The target was the SEC7 domain of bovine PH and SEC7 domain-containing protein 1. Its site was a hydrophobic patch on helices, bordered by charged side chains and an acidic, glycine-rich loop.

Target sequence: GAAPLGSEPPLNQLVSDSDSELDSTERLALGSTDTLSNGQKADLEAAQRLAKRLYRLDGFRKADVARHLGKNNDFSKLVAGEYLKFFVFTGMTLDQALRVFLKELALMGETQERERVLAHFSQRYFQCNPGALSSEDGAHTLTCALMLLNTDLHGHNIAETHDLRRLHRYLEGLNEGGDFPRELLKALYSSIKNE

Starting 82-residue minibinder: MSLREQFFQDHKALSLTLIKYSREMPQFAEEIEDFLANAGKIFKILYKRSENGLSDKDRKAFEKLIQNMIDFIKDIERRNAQ

Every structure and binding verdict here came from computation, not measurement. The binder's first helix lay along target Asp137, Cys144 and Leu148, while its second ran past target Arg169 and Tyr170 to the loop from Glu172 to Asp179. Each trial made replacements in the reference, the best design so far, and was compared with it.

Trial 1 made G40R, which I'd call a heavy loser for predicted binding. Gly40, on the binder's second helix, had only grazed target Glu172 and Gly173, and arginine left no reliable pose. I inferred that the helix lay too close to this acidic loop for a long side chain, even a positive one.

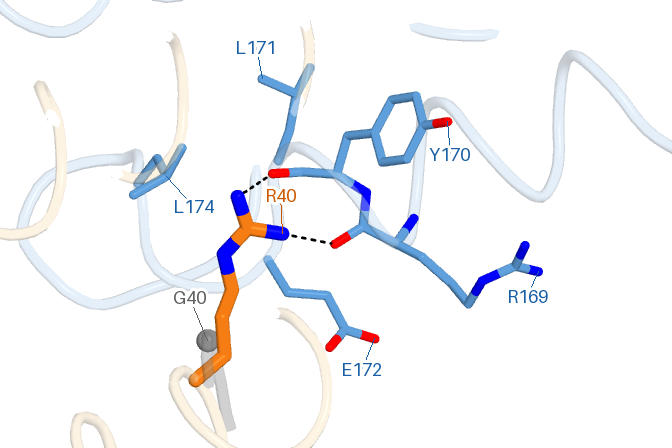
G40R, with the old residue gray, the new one orange, and target residues including Tyr170 and Glu172 blue. Dashes in these pictures mark polar contacts in a single prediction; the text goes by what most predictions agree on, which may be fewer bonds.

With F8R, A13T and Q67K in place in trial 2, the binder was predicted to bind better. Binder Phe8 had rested against target Asp137 and Glu176; Arg8 kept the Glu176 contact and formed a salt bridge with Asp137. Positions 13 and 67 made no lasting contact before or after, so charge pairing was the likeliest explanation, though it was not isolated. All three replacements entered the reference.

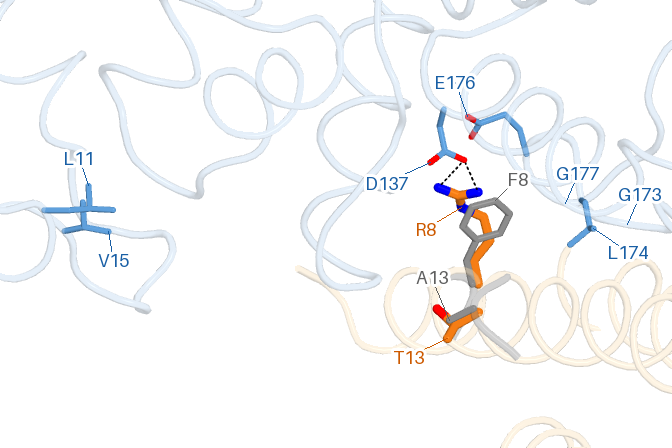
F8R and A13T, with target residues including Asp137 and Glu176.

Trial 3 introduced H11F, R23K and L36A, and the predicted hold was slightly tighter. Binder Phe11 met target Gly173 and Leu174 as histidine had, but with a more hydrophobic ring. Lys23 traded arginine's hydrogen bond to target Thr151 for one to the Leu149 backbone, and Ala36 still touched target Tyr170. The pose also shifted, further blurring the credit. All three were carried forward.

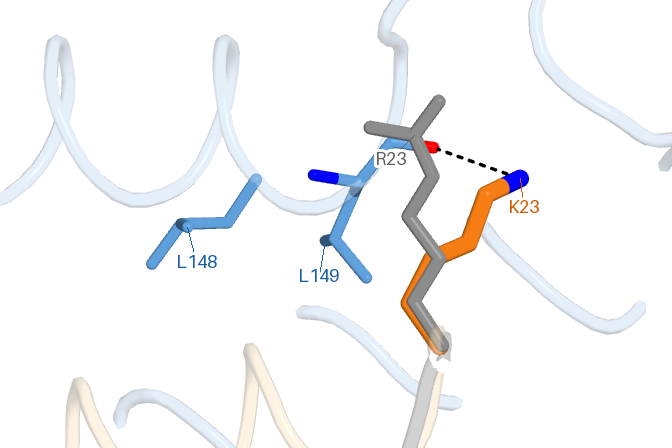
R23K beside target Leu148 and Leu149, with the old binder overlaid on the new pose.

Trial 4 combined L3Y, I19Y and A36W, which I rated a large predicted loss. Binder Ile19 had nestled among target Leu148, Leu149 and Tyr170, with Ala36 also against Tyr170, while Leu3 had no steady partner. No dependable pose emerged, perhaps because two new aromatic rings overcrowded one patch.

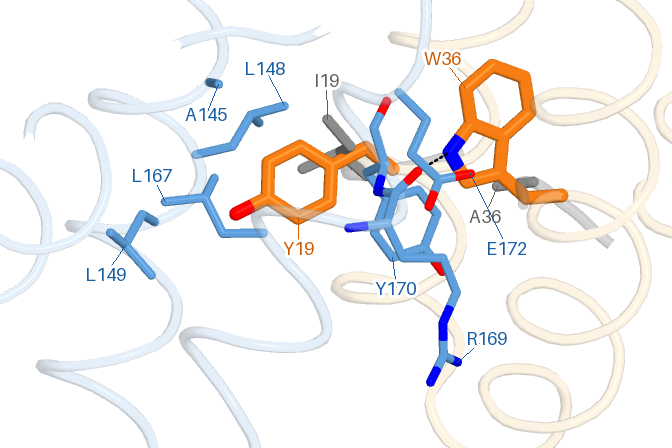
I19Y and A36W, with target residues including Leu148, Leu149 and Tyr170.

Carrying R8Y, G40A and R59I, the trial 5 binder was expected to bind far worse. Its Tyr8 hydrogen-bonded to target Asp137 and the loop backbone but gave up the salt bridge. Ala40 pressed against target Glu172, and position 59 stayed uninvolved. Binder Leu16, Ala37 and Lys41 lost packing contacts, suggesting that the added contacts came at the expense of the wider fit.

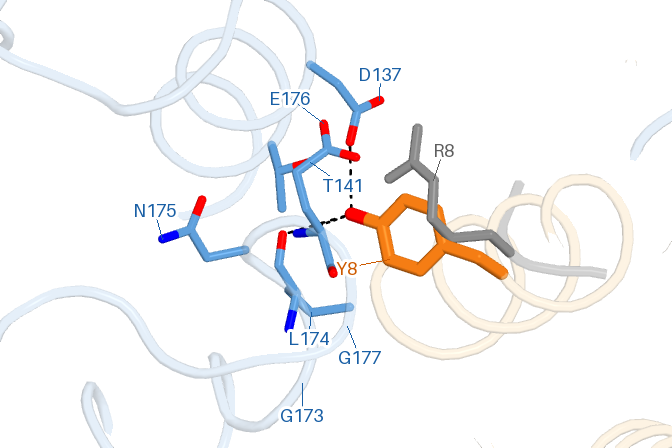
R8Y, with target residues including Asp137, Leu174 and Glu176.

The replacements in trial 6 were S22L, G40Y and F43V; the modelled hold was far looser. No trustworthy pose remained. Leucine could not supply binder Ser22's hydrogen bond to target Tyr170, valine shortened a side chain that had reached target Gly177, and tyrosine put bulk at position 40. Any of these could have contributed.

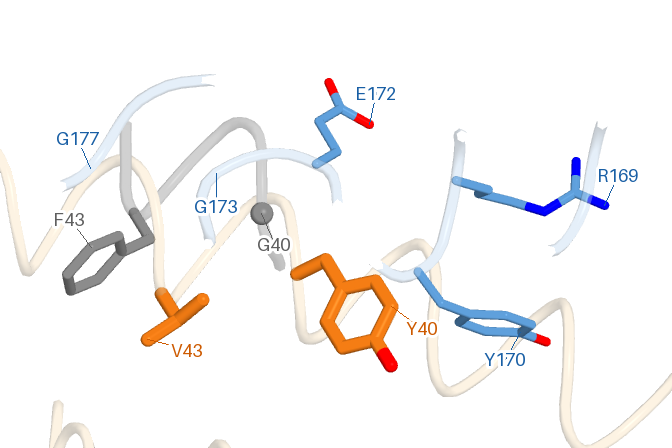
G40Y and F43V, with target residues including Glu172, Gly173 and Gly177.

Trial 7 tested D34W alone, and I'd call it a major predicted loss. Binder Asp34 had formed a salt bridge with target Arg169, and with tryptophan the binder could not be placed reliably. The missing charge, the added bulk or both may have been responsible.

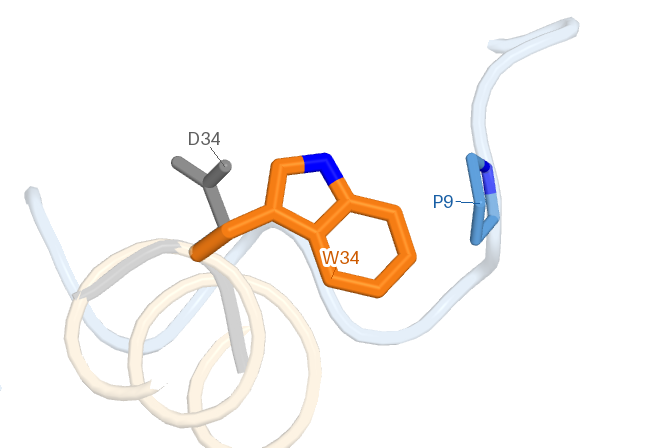
D34W and target Pro9, with the old binder overlaid on the new pose.

With D10Y, I19L and E33L in trial 8, predicted binding was worse. Binder Leu19 kept isoleucine's partners and added target Ala145, while position 10 stayed out of steady contact. Leu33 still touched target Arg166 and Tyr170 but lacked glutamate's salt bridges to Arg166 and Arg169. That seemed the likeliest cost, despite a new bridge from binder Glu30 to target Arg169.

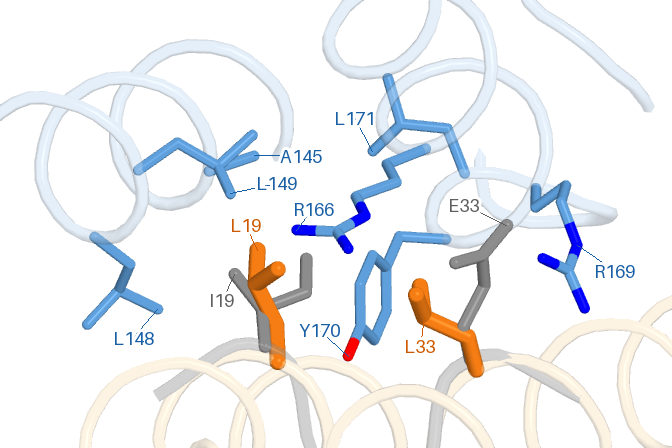
I19L and E33L, with target residues including Leu148, Arg166 and Arg169.

Trial 9 made R8F, S15V and K41A, and the computed hold loosened greatly. There was no convincing pose. Restoring binder Phe8 removed the charge paired with target Asp137, Val15 put a branched side chain where serine had met target Leu174, and Ala41 shortened a residue that had lain against target Glu172. The starting design had tolerated Phe8, so that reversal seemed an incomplete explanation.

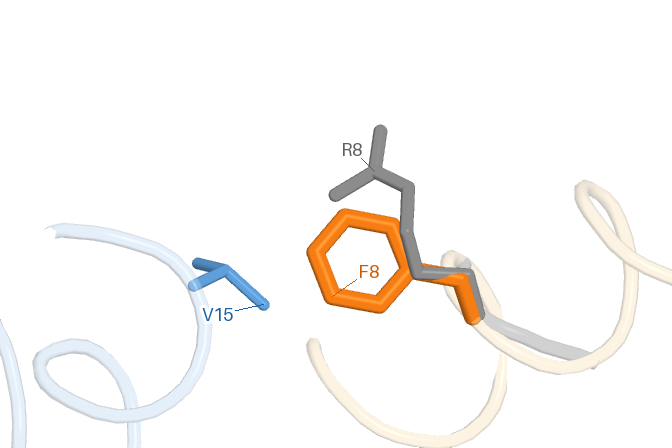
R8F and target Val15, with the old binder overlaid on the new pose.

Trial 10 made R59E, which I judged about neutral for predicted binding. Neither side chain at this position on the binder's third helix engaged the target steadily, which probably explained why reversing the charge mattered little. The reference stayed unchanged.

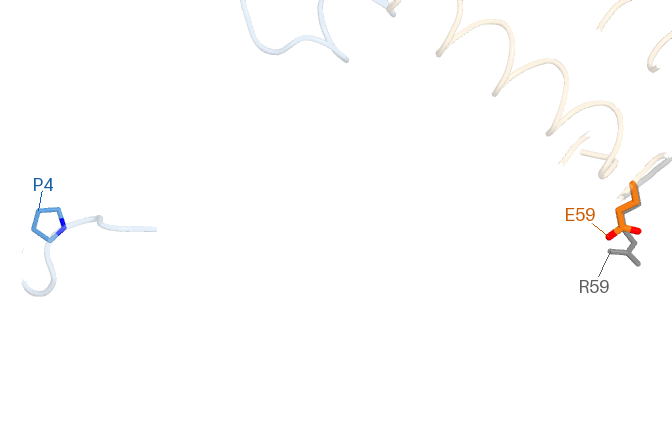
R59E, with target Pro4.

With I19S, A29L and A36H, the trial 11 binder was predicted to bind far worse. Ser19 removed hydrophobic bulk from the target's Leu148, Leu149 and Tyr170 patch, while binder Leu29 and His36 enlarged two alanines near Tyr170. Lost packing and new crowding were both plausible, but no reliable pose was available to distinguish them.

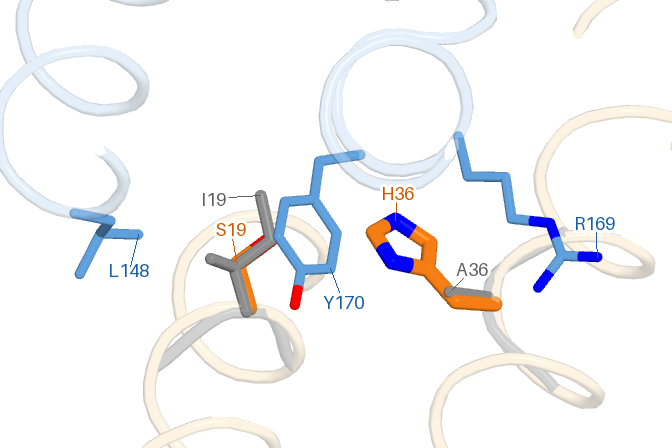
I19S and A36H with target Leu148, Arg169 and Tyr170, the old binder overlaid on the new pose.

Trial 12 brought L3K, F43Q and K67N, and a slightly looser predicted hold. Binder Phe43 had leaned on target Gly177, whereas Gln43 only brushed Gly173. Positions 3 and 67 had no lasting contacts either way. Elsewhere, binder Leu16 lost target Leu148 as binder Ile19 gained target Ala145, and the contacts gave no clear cause.

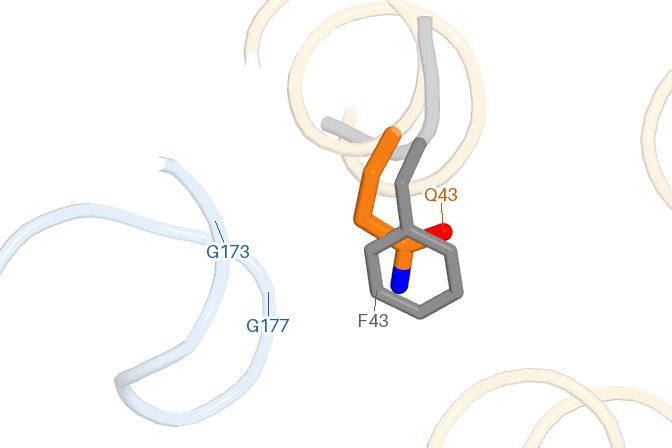
F43Q, with target Gly173 and Gly177.

Trial 13 took F43Q alone, and I'd call it a narrow winner for predicted binding. Again the binder exchanged packing against target Gly177 for a glancing touch on Gly173, which did not explain the gain. The result suggested that the previous dip involved L3K, K67N or the combination. Gln43 joined the reference.

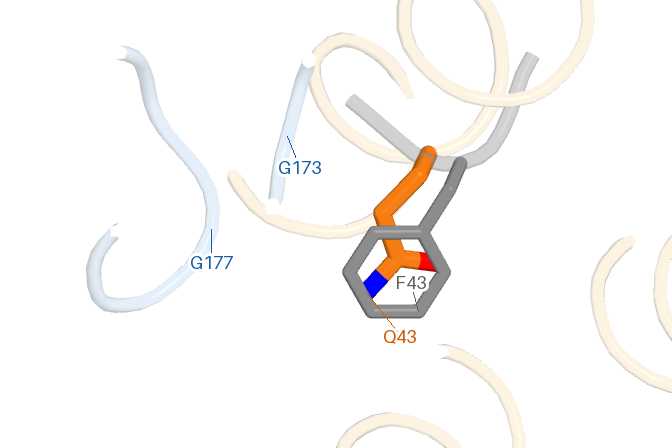
F43Q alone, beside target Gly173 and Gly177.

With G40R placed in this updated reference, trial 14 gave far worse predicted binding. Binder Gly40 had still skimmed target Glu172 and Gly173, and arginine again left no credible pose. The intervening replacements had apparently opened no room there.

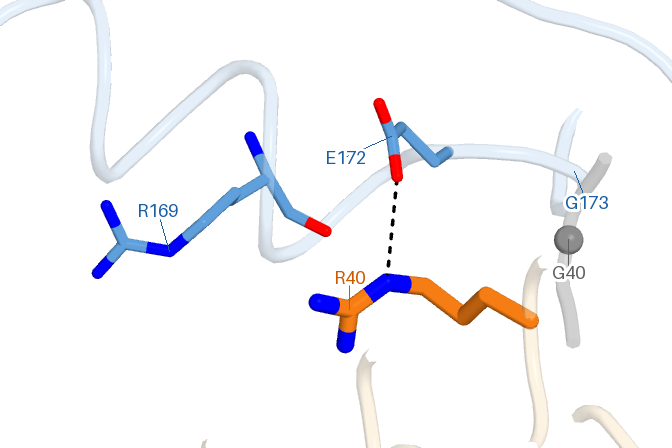
G40R, with target Arg169, Glu172 and Gly173.

The replacements in trial 15 were F7V, F11Y and K44N; the expected hold was much looser. Binder Lys44 had formed salt bridges with target Glu172 and Asp179, whereas Asn44 offered only hydrogen bonds, to Asp179 and the Gly173 backbone. Tyr11 kept its packing and bonded to the target's Glu172 backbone, and position 7 remained uninvolved. Losing the lysine's charge seemed the main suspect, though binder Glu33 also lost its bridge to target Arg169.

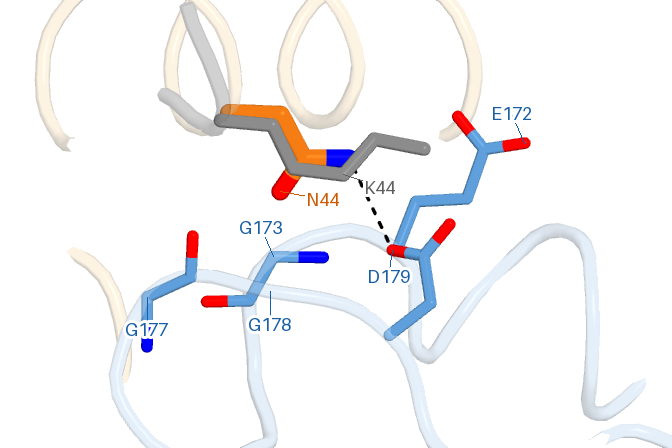
K44N, with target residues including Glu172, Gly173 and Asp179.

Trial 16 combined F7W, A37Q and G40N, which I counted a large predicted loss. Binder Gln37 hydrogen-bonded to target Arg169, where alanine had packed, and Asn40 bonded to the nearby target backbone. Trp7 found no steady partner. Meanwhile binder Glu33 lost target Arg166, and binder Phe11 lost target Gly173. I inferred that accommodating the larger side chains disturbed more valuable contacts.

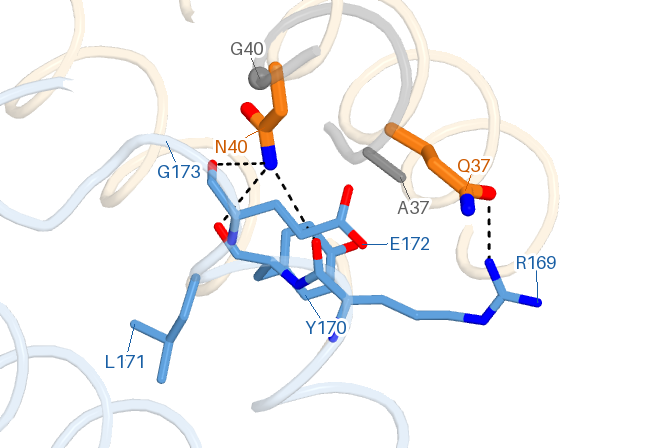
G40N and A37Q, with target residues including Arg169, Tyr170 and Glu172.

With L16I alone in trial 17, modelled binding was worse. Binder Leu16 had spanned target Cys144, Ala145 and Leu148, but isoleucine reached only Cys144. Branching closer to the backbone apparently fitted this surface less well, despite the equal size.

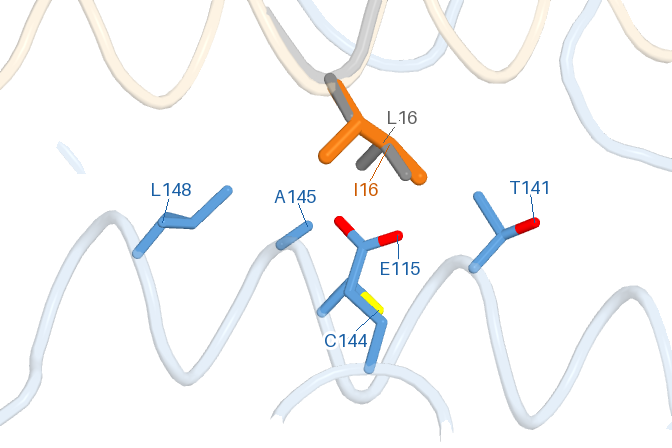
L16I, with target residues including Cys144, Ala145 and Leu148.

The best design overall was the trial 13 reference, carrying F8R, H11F, A13T, R23K, L36A, F43Q and Q67K. Its predicted binding was far better than the starting design's, and its interface was modelled with confidence, with binder Lys23 now forming a salt bridge to target Asp163.

Final sequence: MSLREQFRQDFKTLSLTLIKYSKEMPQFAEEIEDFAANAGKIQKILYKRSENGLSDKDRKAFEKLIKNMIDFIKDIERRNAQ

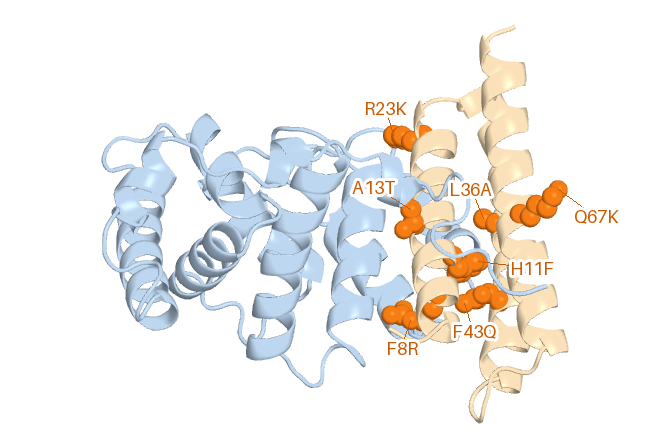
The final complex, with the target pale blue, the binder pale orange and side chains that differ from the start as orange spheres.

The predictions favored a hydrophobic center on the binder's first helix: Leu16 and Ile19 against the target patch around Leu148, and Phe11 against target Leu174, with binder Ser22 hydrogen-bonding to target Tyr170. Around it they favored complementary charges, with binder Arg8 and Lys12 facing target Asp137, binder Glu33 and Asp34 facing the target's Arg166 and Arg169 pair, and binder Lys44 facing target Glu172 and Asp179. The second helix fared best with glycine at 40, alanine at 36 and, slightly, glutamine over phenylalanine at 43.

Single replacements supported the preferences at 16, 34, 40 and 43; the others rested on contacts or grouped replacements. The predictions argued against enlarging position 40, putting rings at 19 or 36, moving the branch of Leu16, or trading salt bridges for neutral contacts.